# Mutating a helical minibinder against an Hsp90 ATPase activator homologue

The starting design is a 68-residue minibinder with three helices. Its target is an Activator of Hsp90 ATPase homologue 1/2-like C-terminal domain-containing protein from Alphaproteobacteria. Every structure and binding outcome here is predicted, not measured.

Target sequence: MTLDPKTDLTFTRTINAPRALLWECWTTPEHIKNFFVPRPHVIEACEIDLRVGGKFNTTMNVDGHRMENVGVFLDVVDGERLVFTDTYSEGWKPAPDPFMTAIVEFADDGKGGTTYTATARHRSSEARQSHEDMGFYEGWGTVATQLEAYAQSLK

Starting binder: MPFIFYYIIVFAERMKKKKKKEGLSDEELREEIRKKIRKFYKDFSGTDPSEEEVERLVEAVLDLIKLL

Computed backbone of the complex, before any changes:
Amino acid sequence: MTLDPKTDLTFTRTINAPRALLWECWTTPEHIKNFFVPRPHVIEACEIDLRVGGKFNTTMNVDGHRMENVGVFLDVVDGERLVFTDTYSEGWKPAPDPFMTAIVEFADDGKGGTTYTATARHRSSEARQSHEDMGFYEGWGTVATQLEAYAQSLK
Amino acid sequence: MPFIFYYIIVFAERMKKKKKKEGLSDEELREEIRKKIRKFYKDFSGTDPSEEEVERLVEAVLDLIKLL
Repeated sequence: MTLDPKTDLTFTRTINAPRALLWECWTTPEHIKNFFVPRPHVIEACEIDLRVGGKFNTTMNVDGHRMENVGVFLDVVDGERLVFTDTYSEGWKPAPDPFMTAIVEFADDGKGGTTYTATARHRSSEARQSHEDMGFYEGWGTVATQLEAYAQSLK
Repeated sequence: MPFIFYYIIVFAERMKKKKKKEGLSDEELREEIRKKIRKFYKDFSGTDPSEEEVERLVEAVLDLIKLL
């Protein structure tokens, strides 16, 4: 994949946990609930149909405000890469207000850990800039720290 | 976090800090949140949000700030 700095943001972190375990955390609805949003908030519901065109839906409830995110997978490379988007919902139904397409990659770091890379692709440079201003790096960094701790707790 | 609604948490933390640093009133804070939500929505979607959607997100952010 070739990054376009005008529209793309990318985040990389070395996580001290095995690649297969991080993959399991990302692809198991019960695990997603425990790391995917900054604490003390949690995902209330998660649906994963792990295939191209399969749904990837999450629900967060914040003090009675239900926030639902609806999307689909665009690519699934077992243990290595997830691509998902909110540009469509299941059945390839176009969404009215897409946010981004995300690419999450997992590679062995050669020391028993994982090089964890998240790339967000946006429809414009304005969207990319607003995503950065909104806290892209802080958000992914917090979630990566939580993912590391959660994955380690499963050992 | 891959979806826009999850950044509301990070955004709420930033707005709480801004309120304290700049001494904003509750009404000043609400208006600043509304302005930024309209901008973010337009930047991501290319269209203006409905007033109902704006107010729903503003209330969610304000409730998050109370929890912080």

Binder helix 1 supplies much of the interface. Its F3 rests on target N69, F84 and D86, its Y6 hydrogen-bonds to target T58 and N69, and its Y7 to target H131 and W140. Further along, binder R14 forms a salt bridge with target E138. Helix 2 sets F40, D43 and F44 against the target helix spanning E126 to M134, while helix 3 lies beside target V62, D63 and H65.

Each mutant is compared with its parent sequence, the best design up to that point.

## Y7R and S45N

Together, Y7R and S45N are predicted to impair binding severely. Binder Y7 normally sits among target F99, H131, M134 and F136, and binder S45 touches target D97. The mutant cannot be placed reliably. Putting a charge in the tyrosine's largely nonpolar surroundings is a plausible cause, although S45N may contribute.

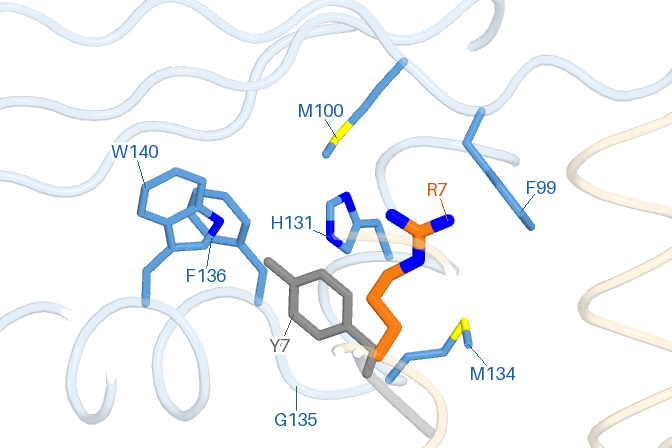
Y7R, with the old side chain in gray, the new one in orange, and target residues including F99, H131 and W140 in blue. Here and below, any dashes link polar atoms that lie close in one sampled model; only those that persist from model to model count as bonds in the text.

## I4F

The I4F mutant comes out ahead in the prediction and becomes the parent sequence. Isoleucine reaches only target M134, whereas phenylalanine also reaches target F99, probably covering this hydrophobic patch more fully. Binder R14 gains contact with target G135 as well.

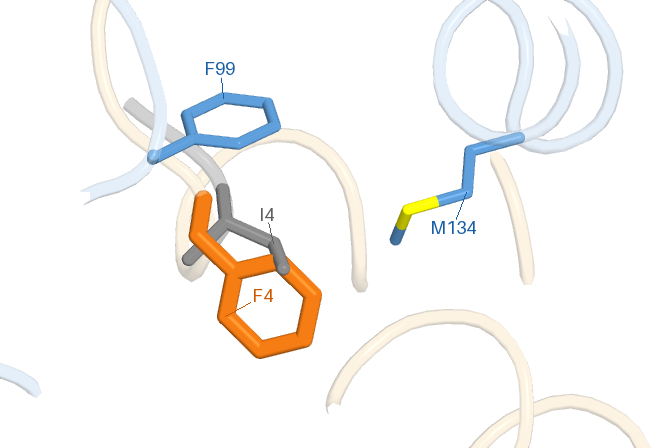
I4F beside target F99 and M134.

## D43N

D43N is predicted to be harmful, so aspartate stays. Asparagine still touches target E126 and hydrogen-bonds to target S130, but packs less against that serine. A charged carboxylate may be the better hydrogen-bond partner, though such similar contacts leave the cause uncertain.

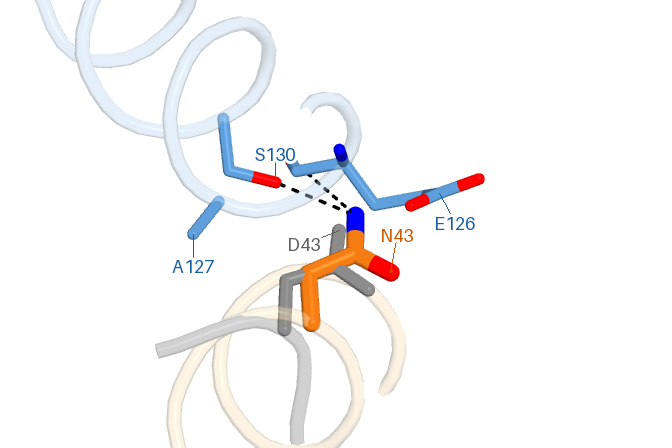
D43N with target E126, A127 and S130.

## F4R, F5Y, F40I and F44D

With F4R, F5Y, F40I and F44D, the design is far less likely to bind, by the model, and no dependable pose emerges. In the parent sequence, F5 lies on target M67 and N69, and the other three rings surround target M134. Charges at binder positions 4 and 44 probably suit that greasy surface poorly, but the four effects cannot be separated.

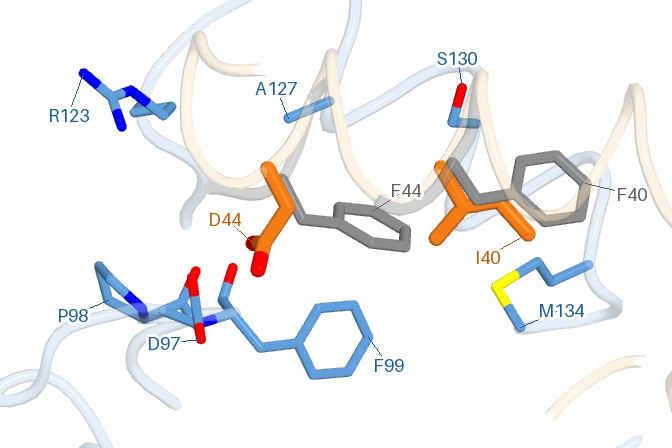
F44D and F40I, laid onto the parent's pose, near target F99, A127, S130 and M134.

## F3V and K39M

The pair F3V and K39M falls far behind in the prediction. Binder F3 packs against target N69, F84 and D86, while valine merely grazes target N69 and F99. Binder I9, R14 and F40 also lose contacts. Because K39 only brushes target S130 and methionine finds no lasting partner, the missing ring is the likelier cause.

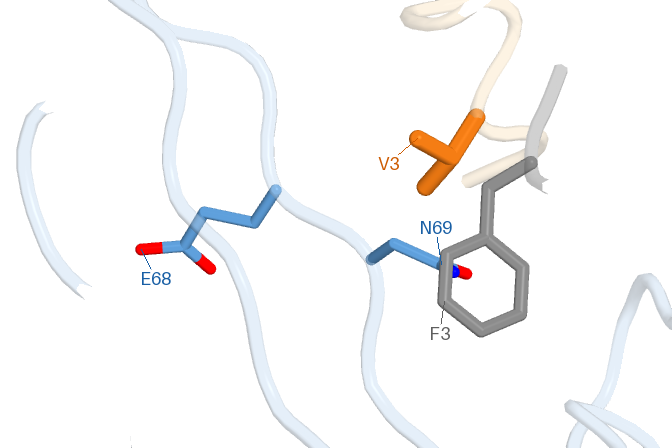
F3V near target E68 and N69, with the old binder laid onto the new pose.

## P2L, F4I, Y6K and R14I

Combining P2L, F4I, Y6K and R14I is predicted to be very harmful, and the binder's placement becomes uncertain. The mutations replace the proline resting on target F36 and F84, undo I4F, and remove the side chains bonded to target T58 and E138. Any of these losses could matter.

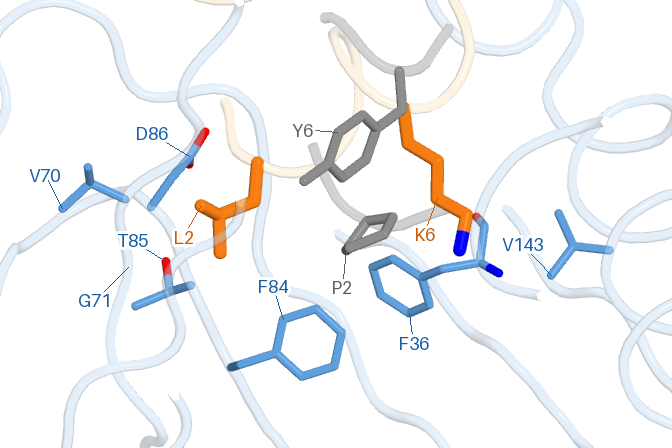
Y6K and P2L, laid onto the parent's pose, near target F36, F84 and D86.

## D63N

Binder D63N is predicted to impair binding and is not kept. It relieves a like-charge pairing with the target's own D63, but loses the hydrogen bond to target H65. Binder A60 also leaves that histidine, and binder Y41 loses its bond to target D97. These contacts seem to outweigh the repulsion.

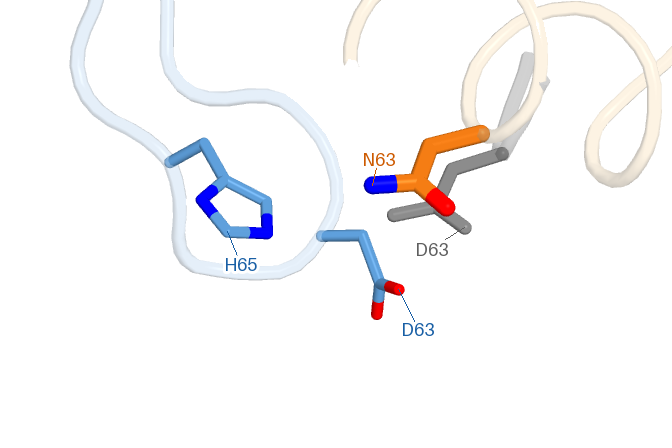
Binder D63N opposite target D63 and H65.

## M1I, F3Y, D43S and A60D

The mutant carrying M1I, F3Y, D43S and A60D is much less likely to bind, by the model. Binder residue 1 leaves target P38, G139 and V143, and residue 3 trades target F84 for F99 and M100. The short serine loses the hydrogen bond to target S130, while the new aspartate brings a like charge near target D63. Several penalties may be adding up.

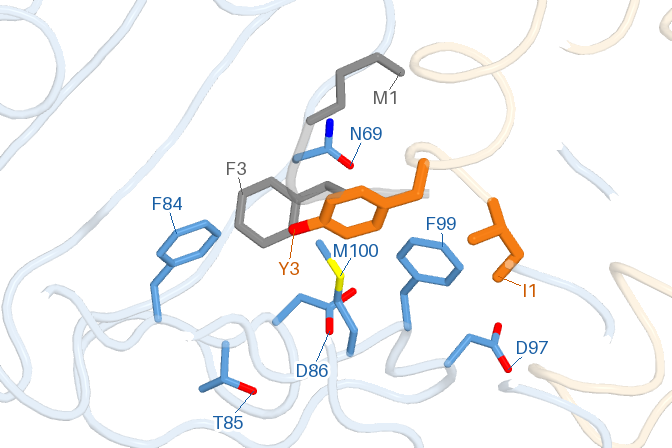
F3Y and M1I among target N69, F84, D86, D97 and F99.

## P2S

P2S is predicted to be harmless, finishing about level, and the parent sequence stays. Proline's packing against target F36 and F84 gives way to a backbone hydrogen bond with target D86, while binder M1 and F3 pick up contacts. Gains and losses appear to cancel.

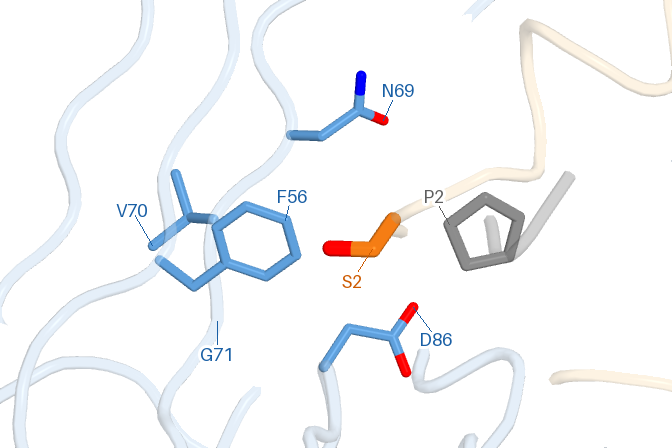
P2S near target N69, V70 and D86, with the old binder laid onto the new pose.

## D43L

D43L comes out far behind in the prediction, without a trustworthy pose. Leucine cannot make aspartate's hydrogen bond to target S130 and would put a nonpolar group beside target E126. Taken with D43N, this suggests the site favors polarity, and a carboxylate most of those tried.

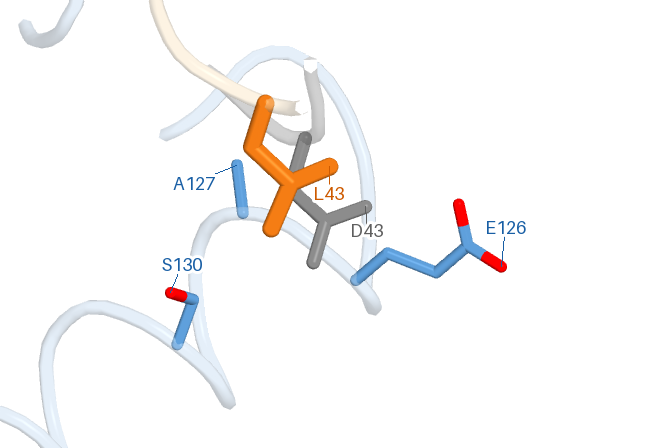
D43L beside target E126, A127 and S130.

## K17E and D63T

K17E with D63T makes the design less likely to bind, by the model. Binder residue 17 loses a marginal contact with target E138. Threonine only skims target D63 and H65, and binder A60 and R14 lose some packing. As with D63N, the lost hydrogen bond to target H65 may be responsible, though K17E could share the blame.

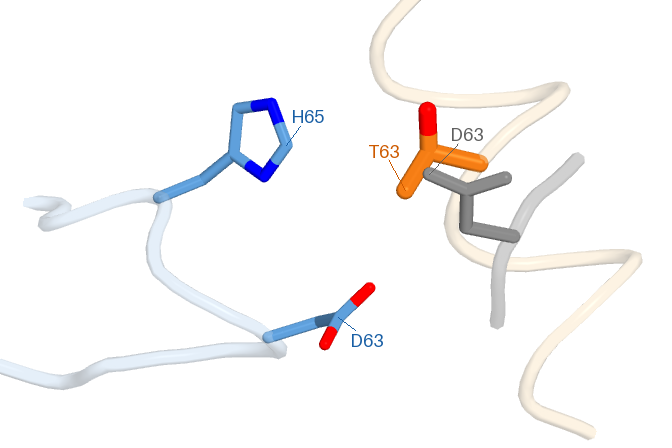
Binder D63T next to target D63 and H65.

## L64I and L67N

L64I and L67N are jointly predicted to improve binding, and both enter the parent sequence. Isoleucine keeps contact with target V62 but gives up target H41. Asparagine hydrogen-bonds to target D63, where leucine simply rested, and the two chains' D63 residues are no longer close. A polar partner plausibly suits that target acid, but neither mutation is tested alone.

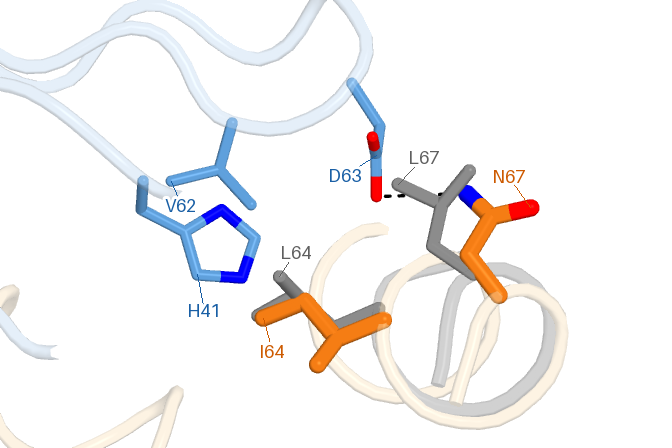
L64I and L67N with target H41, V62 and D63.

## V61S

V61S is predicted to be helpful and is carried forward. Neither valine nor serine makes lasting contact with the target, so the interface contacts do not explain the gain.

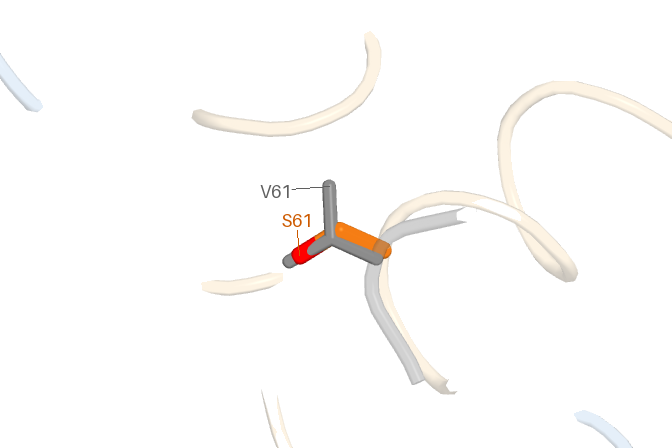
V61S, with no target residue near enough to draw.

## D63K

Binder D63K comes out behind in the prediction. Lysine reaches target D63, an apparently attractive charge pairing, but abandons both the packing and the hydrogen bond with target H65. Losing that bond is common to all three replacements here, which suggests the histidine is the more valuable partner.

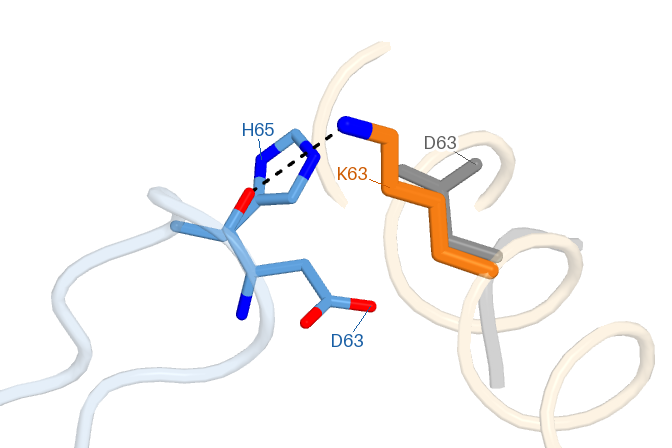
Binder D63K alongside target D63 and H65.

## F3Y, I9T, F40L and F44M

As a set, F3Y, I9T, F40L and F44M are predicted to impair binding. Binder residue 3 shifts from target F56 and N69 to M100. Threonine exchanges packing on target P38, H41 and M60 for a hydrogen bond to that histidine. Leucine loses target D133, and methionine trades target S130 and M134 for H122 and R123. Binder F4 and Y7 both leave target F99, so weakened helix 1 packing may outweigh the new contacts.

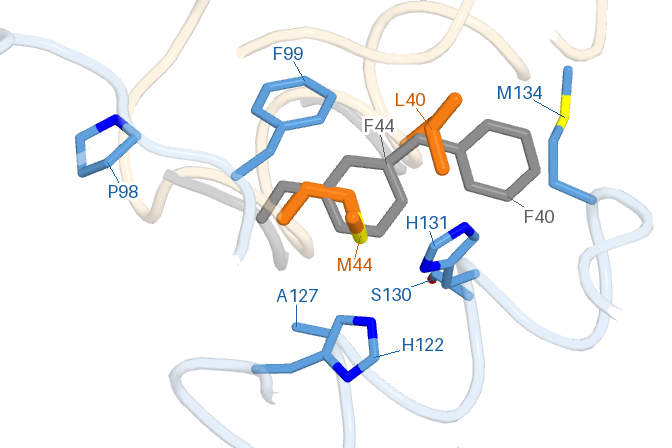
F44M and F40L against target F99, H122, S130 and M134.

## M1G, F5N, V10S and F44A

The combination of M1G, F5N, V10S and F44A is more likely to bind, by the model, and all four are kept. New hydrogen bonds join binder G1 to target D97, binder N5 to target N69, and binder S10 to the backbone of target M134 and G135. Alanine retains only target F99 from the old ring's contacts, while binder F11 gains a backbone bond to target M134. Smaller side chains may let helix 1 settle closer, but no single mutation can be credited.

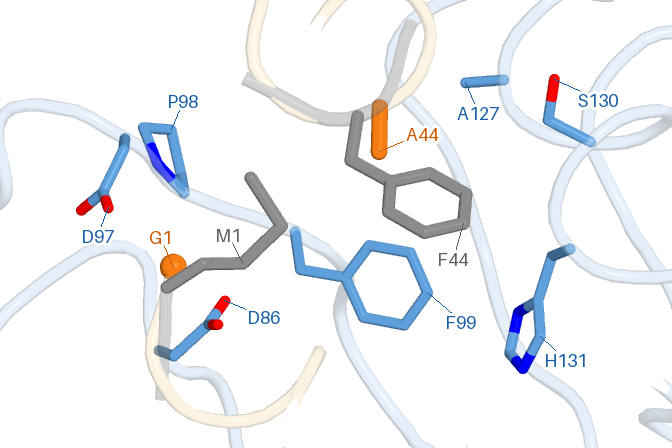
F44A and M1G near target D86, D97, F99 and H131.

## The resulting design

The best design carries M1G, I4F, F5N, V10S, F44A, V61S, L64I and L67N. It comes out far ahead of the start in the prediction, with a confidently modelled interface.

Final binder: GPFFNYYIISFAERMKKKKKKEGLSDEELREEIRKKIRKFYKDASGTDPSEEEVERLVEASLDIIKNL

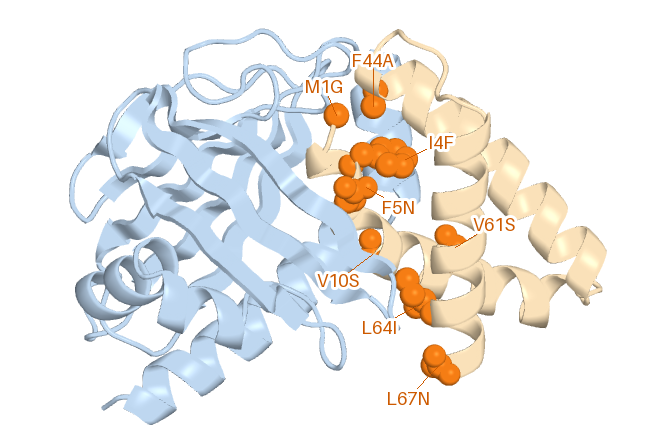
The whole final complex, with the target in pale blue, the binder in pale orange, and side chains that differ from the start as orange spheres.

## What this target wants

The predictions favor an aromatic core on binder helix 1: F3 against target F84 and its neighbors, F4 across target F99 and M134, and Y6 and Y7 combining packing with hydrogen bonds. Only F4 is supported by an isolated mutation. On helix 2, the best design keeps F40 but does without a ring at position 44.

Around that core, the predictions favor well-matched polar groups, most clearly binder D43 with target S130 and binder D63 with target H65. The best design also keeps R14 paired with target E138, places small hydrogen-bonding side chains at 5, 10 and 67, and benefits, for unclear reasons, from serine at 61.

The predictions argue against charges in place of the interface aromatics, a small side chain at binder position 3, a nonpolar one at 43, and replacing binder D63 merely because another acid lies nearby.